Shaping a minibinder against glutathione transferase

The starting design is a 91-residue minibinder that sets two helices, parts of three strands and nearby loops against its target, glutathione transferase. All structures and binding effects here are computed rather than measured, and may be mistaken.

Target sequence: MLIVHHLGISQSERILWLCEELEIPYQLVRYDRDPETRLAPAEYKALHPFGTAPVIADGDVLLAESGAIVDYIIAKYGNNRFTLKADHPNFADYLFWSHFANGSMVPAMLVDLVANLLAKDMQSENPVVNTLRQRTIRAMDLAEKHLSTNEYFAGSEFTSADIMMVFPLTTMRAFSKLDLGSYPNIRAYLKRIGARSGYQRAMKKGDPDFTPLLD

Starting design: MTDEEIKKRVKKVAEKHGLKVLAIVIRPKSEENAEPSAAFLAAQFTDDPEEAKKLNKDVKKEIEDSDFDVSPDFKVYIMLEGGTVIIVIVI

Computed backbone of the complex, before any changes:
């Protein structure tokens, strides 16, 4: 029995969305953040030694890392749906965007959050910090350009690259000042994503009081 | 009371909890995304939520018992990892 431990307003929405797109059975266990402190509950932190979201349990398997969980579910329950095989012409793009989300984009947005909140009062522009902040802009520009000629991140088909990329483009924006006004192709893409019934079900089940940030 | 004076009082509260203070940061609520960013980072970088919650309560009480100028709904966000802490006060 696949158990998905969902921490509200977190990367674990990816796992709910994948399960809904695959239409596979799973048990959802929801955890809310403290309404005053916004801290994850100690119960959630105790699920896995690293103490982060997402976490799944599947029999004797306890697994964290959203990319690893996505690959696990697709291979074990999804019949390799929403992937591209090595001989597909877009296989390299599929790999790039699948790994870009957590390897580059989310970390860049985290550095930007830290720089804006904690280091802002240093009063001087640090060239290293400024260079790292600009990675968020470069990531957005790269995604915007890519989506000018591609319906989805891996081309014409919805894949797990989209499962990985949508979180930083949507929910993570609840925590940053990243505005989509300059990004019409991303906005059009997110409109397509928002129309998917699997996405709608996942967001309603996982965070029913949260309006998805699609624009 | 000045920002530096309230930071000294807040630092002492954290030290009574046995924690080493790395930084105390004060941000106005009017600053774009200050509170959402602080909330996200607190959730991301806290390994002991129960201790962070206890500290949060004591820091809020210290500020409320002072004459430091804050909004009625000011918030405290705690980033606690490995016995060290960063405290963000959104005023």
């Amino acid at each position: 029995m696949l158990i998905v431990h969902h921490l509200g307003i977190s990367q674990s929405e990816r796992i709910l969305w994948l399960c809904e797109e695959l239409e596979i059975p799973y048990q959802l266990v929801r955890y809310d953040r403290d309404p005053e402190t916004r801290l994850a509950p100690a119960e959630y932190k105790a699920l896995h030694p690293f103490g982060t979201a997402p976490v799944i349990a599947d029999g004797d398997v306890l697994l964290a890392e959203s990319g690893a969980i996505v690959d696990y579910i697709i291979a074990k329950y999804g019949n390799n749906r929403f992937t591209l095989k090595a001989d597909h012409p877009n296989f390299a793009d599929y790999l790039f965007w699948s790994h870009f989300a957590n390897g580059s984009m989310v970390p860049a947005m985290l550095v930007d959050l830290v720089a804006n909140l904690l280091a802002k009062d240093m009063q001087s522009e640090n060239p290293v910090v400024n260079t790292l902040r600009q990675r968020t802009i470069r990531a957005m520009d790269l995604a915007e350009k890519h989506l000018s000629t591609n319906e989805y991140f891996a081309g014409s088909e919805f894949t797990s690259a989209d499962i990985m990329m949508v979180f930083p483009l949507t929910t993570m924006r609840a925590f940053s000042k990243l505005d989509l006004g300059s990004y019409p192709n991303i906005r059009a893409y997110l409109k397509r994503i928002g129309a998917r019934s699997g996405y709608q079900r996942a967001m309603k089940k996982g965070d029913p009081d949260f309006t998805p940030l699609l624009d | 009371m000045t920002d530096e004076e309230i930071k000294k009082r807040v630092k002492k509260v954290a030290e009574k909890h046995g924690l080493k203070v790395l930084a105390i940061v004060i941000r106005p609520k009017s600053e774009e995304n200050a509170e959402p960013s602080a909330a996200f980072l607190a959730a991301q970088f806290t390994d002991d939520p129960e201790e962070a919650k206890k500290l949060n309560k004591d820091v809020k009480k210290e500020i409320e018992d002072s004459d430091f100028d804050v909004s009625p709904d000011f918030k405290v966000y705690i980033m606690l990892e490995g016995g060290t802490v960063i405290i963000v006060i959104v005023i």

Phe40, Leu41 and Phe45, on the binder's second helix, cover a hydrophobic target patch formed by Leu110, Leu113, Val114, Leu117, Met172 and Phe175. The binder's strands lean on target Leu117 and Leu118, while its third helix meets the target loop running from Arg33 to Pro41. Each mutant is made from, and compared with, the best binder so far, called the working design.

1. With Ala34 to His and Glu50 to Lys, does the binder still hold onto the target? Yes, about as well, by prediction. His34, in the second helix, rests against target Leu117, which alanine only grazes. Third-helix position 50 touches target Ala42 with either charge, suggesting that charge matters little there. The working design is unchanged.

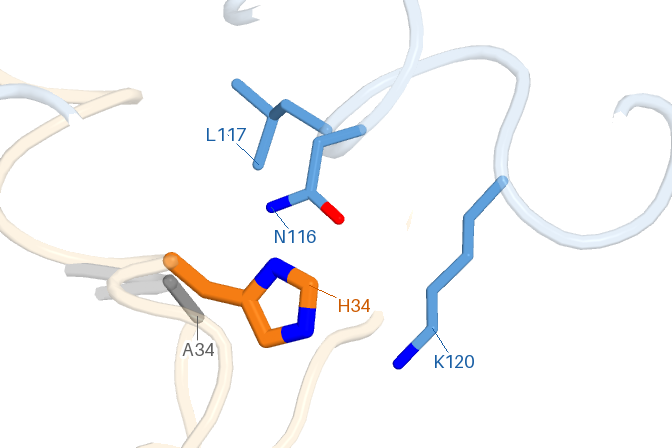
Ala34 to His near target Asn116, Leu117 and Lys120, with the old side chain gray, the new one orange and target residues blue. Only one of the repeated predictions is pictured each time, with dashes for its possible hydrogen bonds; the discussion ignores those that don't recur across predictions.

2. Do Leu41 to Asn and Tyr77 to Trp sacrifice binding strength? Yes, predicted strength falls sharply. Leu41 nestles among target Leu113, Val114 and Leu117, and Tyr77, on the second strand, meets target Thr37. The mutant cannot be placed reliably, but a polar amide in that oily patch is a plausible cause.

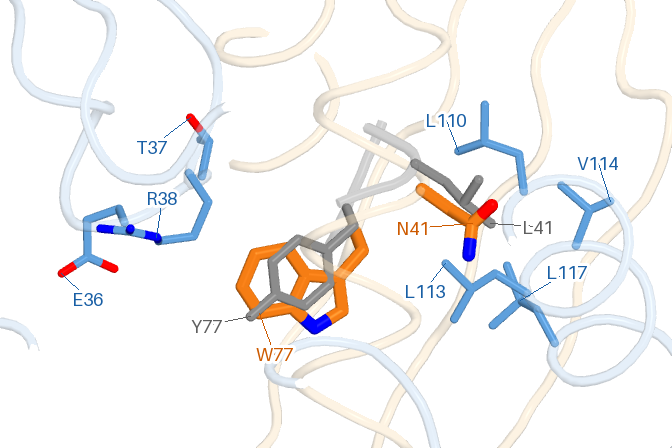
Leu41 to Asn and Tyr77 to Trp, with target Thr37, Leu113, Val114 and Leu117.

3. Do Ala39 to Pro and Phe45 to Thr impair binding? Yes, severely, in the model. Ala39 lies against target Arg38 and Phe45 against target Leu110, while the mutant's contacts are uncertain. Proline may distort the second helix, and threonine offers much less hydrophobic surface than phenylalanine.

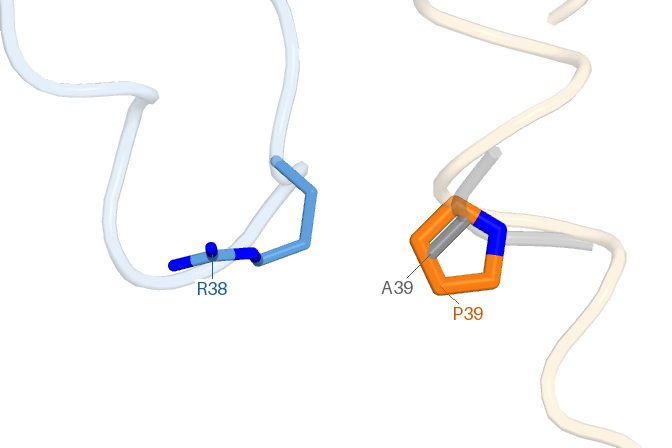
Ala39 to Pro beside target Arg38.

4. Do Glu31 to Asn and Phe40 to Trp strengthen binding? No, it is predicted to weaken. Loop residue Glu31 forms a salt bridge with target Lys120, and Phe40 fits among target Leu113, Met172 and Phe175. No dependable arrangement emerges for the mutant, so the lost charge and the larger ring both remain suspects.

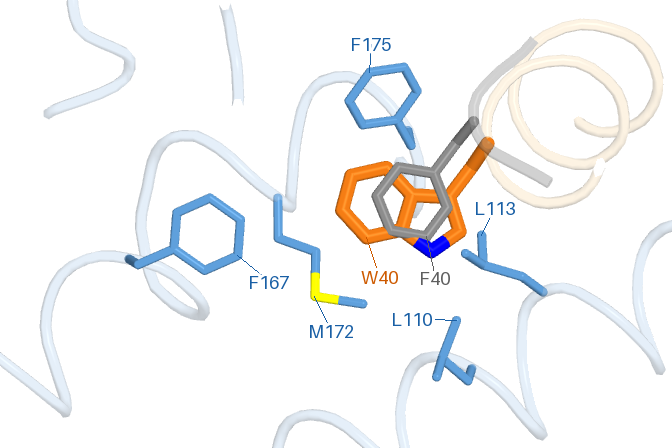
Phe40 to Trp among target Leu113, Met172 and Phe175.

5. How does the mutant with Phe45 to Tyr and Asn56 to Glu compare with the working design? It probably underperforms. Phe45 contacts target Leu110, and third-helix Asn56 contacts target Thr37. The new contacts are unresolved, though burying a hydroxyl or a charge at these spots could be costly.

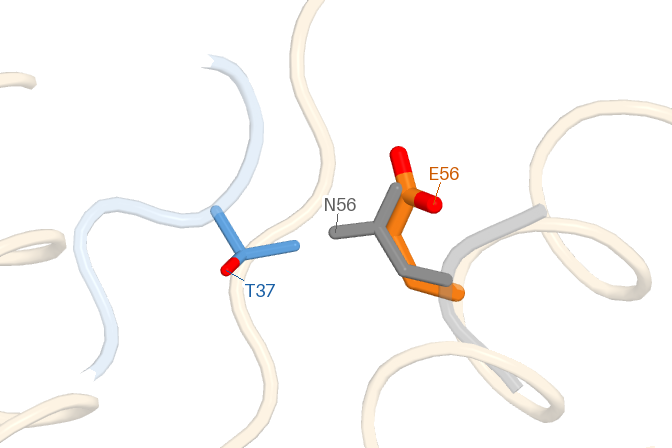
Asn56 to Glu beside target Thr37.

6. With Asn33 to Gly and Ser37 to Gln, does the binder hold on as well as before? No, its predicted hold is weaker. Loop residue Asn33 and second-helix Ser37 hydrogen-bond to the target backbone at Ser176 and Phe175, respectively. Both bonds vanish, and Gln37 settling against target Leu113 apparently does not make up for them.

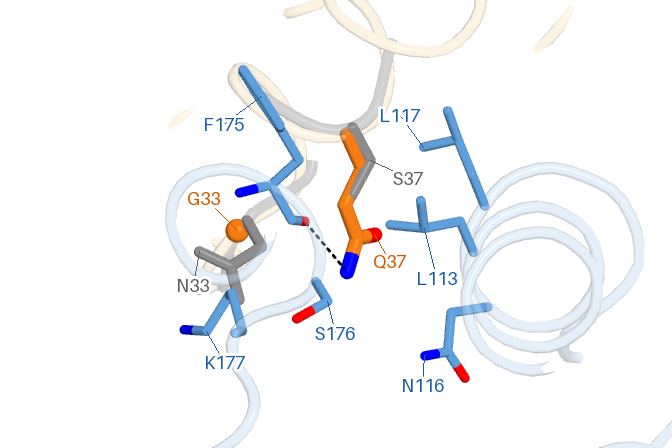
Asn33 to Gly and Ser37 to Gln, with target Leu113, Phe175 and Ser176.

7. Do Lys75 to Glu and Tyr77 to Leu sacrifice binding strength? Yes, a large loss is expected. On the second strand, Lys75 pairs with target Glu36 and Tyr77 touches target Thr37. The mutant's position is uncertain, but reversing the charge could turn attraction into repulsion.

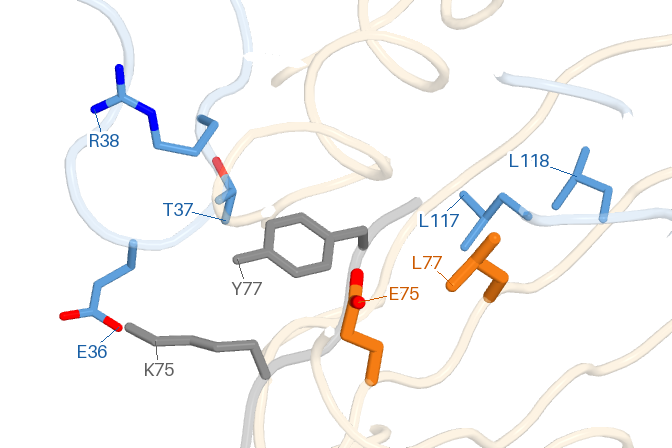
Lys75 to Glu and Tyr77 to Leu, laid onto the earlier design's pose, with target Glu36, Thr37 and Arg38.

8. Do Asp3 to Glu and Ser37 to Ile impair binding? Yes, computed binding suffers. Asp3, in the first helix, has no lasting target contact, whereas Ser37 bonds to the backbone of target Phe175. Without a trustworthy mutant structure, the missing hydroxyl is only the likelier explanation.

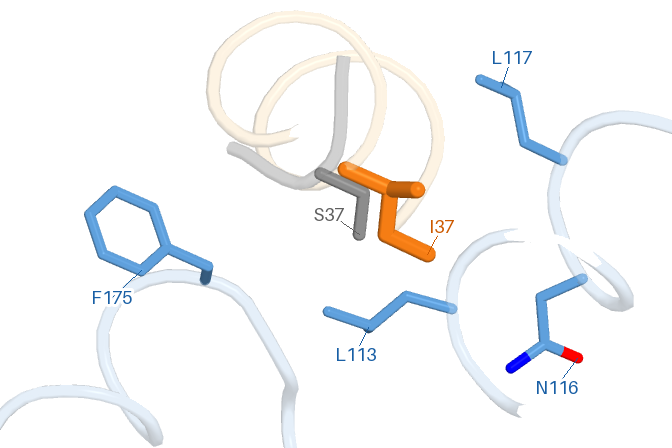
Ser37 to Ile near target Leu113, Leu117 and Phe175.

9. Do Pro36 to Lys and Ala38 to Gly strengthen binding? No, modelled binding gets weaker. Pro36 only brushes target Ala174 and Phe175, and Ala38 target Leu117. These faint contacts explain little, and the mutant has no clear placement, though glycine may loosen the second helix.

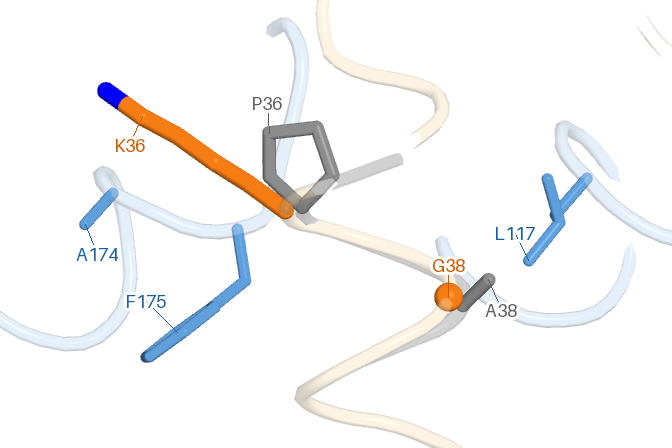
Pro36 to Lys and Ala38 to Gly, with target Leu117, Ala174 and Phe175.

10. How does the mutant with Ala23 to Gln and Ala43 to Asp compare? It probably outperforms the working design. Neither alanine engages the target much. Gln23, on the first strand, now hydrogen-bonds to the backbone of target Leu118. Asp43, in the second helix, forms a salt bridge with target Arg33, rests on target Leu39, and hydrogen-bonds to target Ala40 and Lys45. Both supply polar partners that a methyl group cannot, so either may contribute. This mutant becomes the working design.

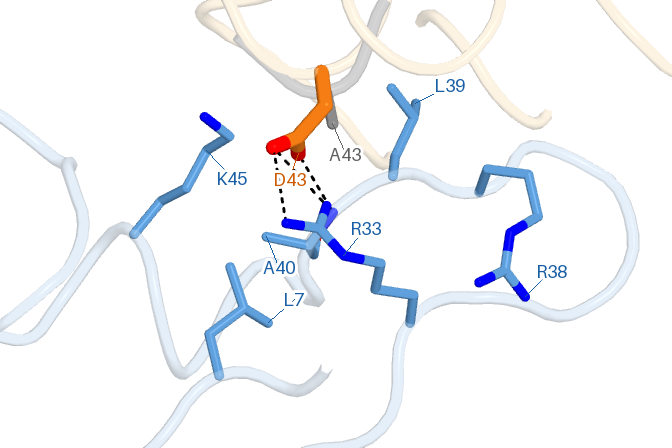
Ala43 to Asp among target Arg33, Leu39, Ala40 and Lys45.

11. With Val25 to Gly and Ser37 to Ala, does the binder keep its hold? No, it is expected to hold on less well. Ala37 lacks the hydroxyl that bonds to target Phe175. Position 25 hardly reaches the target in either form, but glycine may destabilize the first strand.

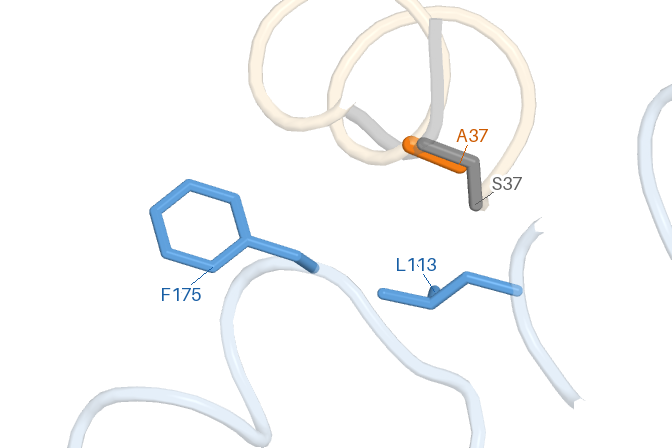
Ser37 to Ala near target Leu113 and Phe175.

12. Do Ala38 to Met and Thr46 to Asn sacrifice binding strength? Yes, a great deal, by prediction. Both positions keep their target partners: Leu117 for position 38, and Leu39 and Lys45 for loop position 46. However, binder Gln23 and Arg27 lose their bonds to the target backbone at Leu118 and Leu117. The bulkier methionine may push the first strand away.

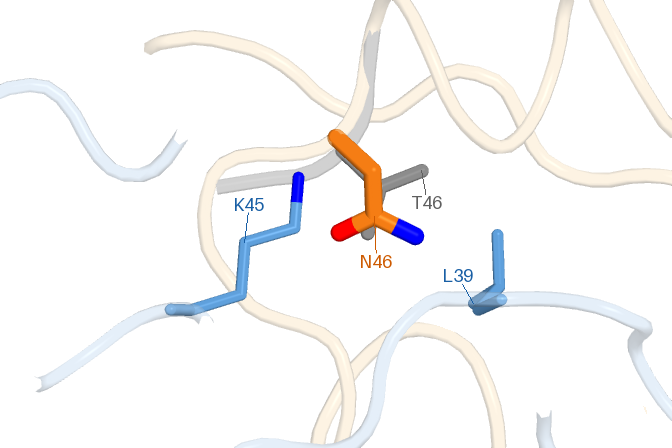
Thr46 to Asn beside target Leu39 and Lys45.

13. Do Glu50 to Asp and Tyr77 to Gln impair binding? No, predicted binding is left about intact. The shorter Asp50 draws back from target Ala42. In this working design Tyr77 only skims the target loop around Glu36 and Thr37, as does Gln77, so there seems little to lose. Neither substitution is kept.

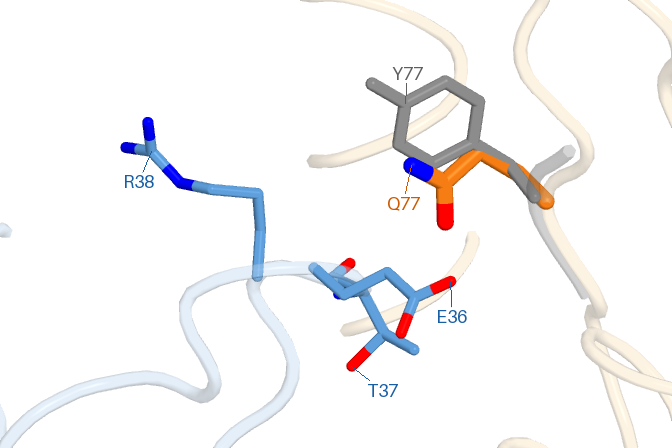
Tyr77 to Gln near target Glu36, Thr37 and Arg38.

14. Do Asp43 to Trp and Thr46 to Tyr strengthen binding? No, computed binding is far weaker. Trp43 touches target Leu7, Arg33 and Ala40 but gives up the aspartate's salt bridge and hydrogen bonds. Tyr46 retains the threonine's contacts, which suggests that bulk cannot replace the polar pairing at position 43.

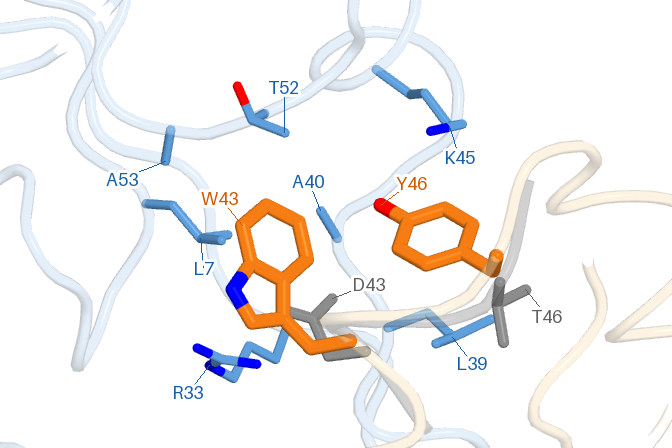
Asp43 to Trp and Thr46 to Tyr, with target Leu7, Arg33, Leu39, Ala40 and Lys45.

15. How does the mutant with Arg27 to Asn and Ala52 to Leu fare against the working design? It probably falls short. Arg27 stretches from the first strand across target Leu117 and bonds to the target backbone there and at Asn116. Asn27 bonds to target Lys120 instead. Third-helix Leu52 gains packing against target Thr37 and Leu39, seemingly too little to compensate.

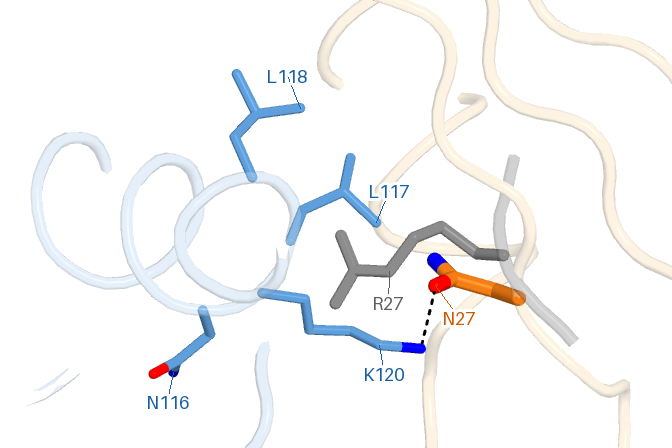
Arg27 to Asn near target Asn116, Leu117 and Lys120.

16. With Pro36 to Gly and Ser37 to Thr, does the binder still hold on as well? Yes, and even better, by prediction. Binder Thr37 keeps the side-chain bond to target Phe175, adds one between their backbones, and presses against target Leu113 and Leu117. Its hydroxyl and methyl groups appear to suit this mixed surface. Gly36 makes little contact but may let the backbone adjust. Both substitutions are carried forward.

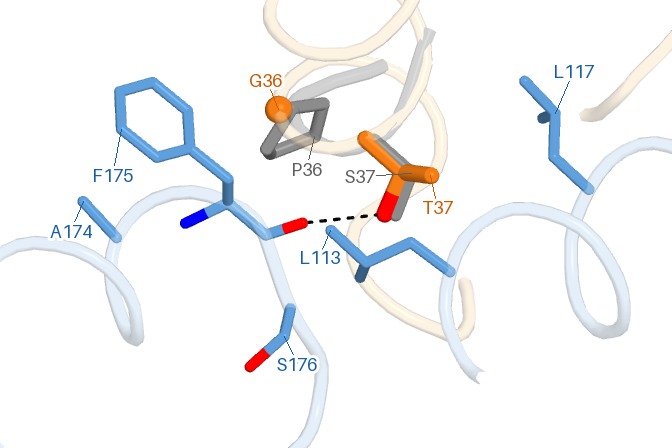
Pro36 to Gly and Ser37 to Thr, with target Leu113, Leu117, Ala174 and Phe175.

17. Do Ala34 to Glu and Lys75 to Arg sacrifice binding strength? No, predicted strength improves. Lys75 has no stable target contact by this stage, whereas Arg75 hydrogen-bonds to the target backbone at Pro35 and Glu36, and binder Tyr77 settles against target Arg38. Glu34 merely grazes target Leu117 and Lys120, so arginine's reach and extra hydrogen-bond donors are the likelier cause. Both substitutions are kept.

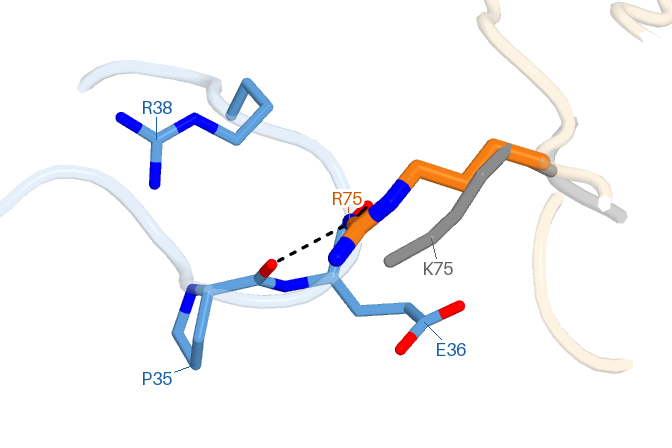
Lys75 to Arg near target Pro35, Glu36 and Arg38.

The best design overall, predicted to be far better than the start, carries Ala23 to Gln, Ala34 to Glu, Pro36 to Gly, Ser37 to Thr, Ala43 to Asp and Lys75 to Arg.

Final design: MTDEEIKKRVKKVAEKHGLKVLQIVIRPKSEENEEGTAAFLADQFTDDPEEAKKLNKDVKKEIEDSDFDVSPDFRVYIMLEGGTVIIVIVI

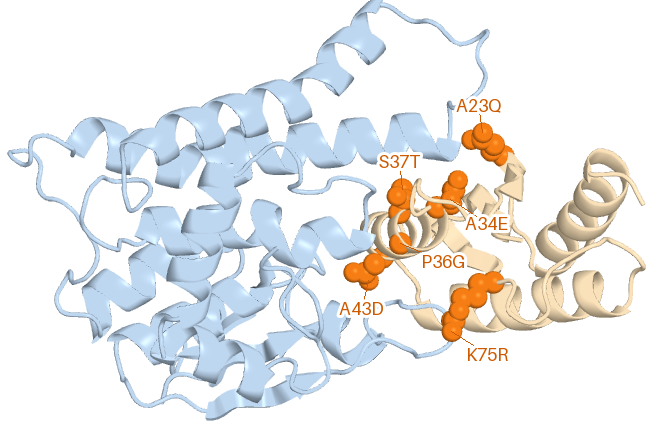
The whole final complex, with the target pale blue, the binder pale orange and side chains that differ from the start as orange spheres.

Because the substitutions come in pairs, what this target wants at any one position is an inference. The predictions favor a hydrophobic center of binder Phe40, Leu41 and Phe45, ringed by polar side chains that often bond to the target's backbone. They favor a small hydroxyl-bearing residue at binder position 37, especially threonine alongside Gly36, and aspartate at 43 facing target Arg33. Long hydrogen-bond donors suit the binder's strands: glutamine at 23 and arginine at 27 and 75. Binder positions 34 and 50 appear tolerant.

The predictions disfavor making the hydrophobic center more polar or bulkier, removing the hydroxyl at 37, and shortening the side chains at 27 or 33. They also argue against large residues at 38 or 43, proline at 39, and a negative charge at 75 opposite target Glu36.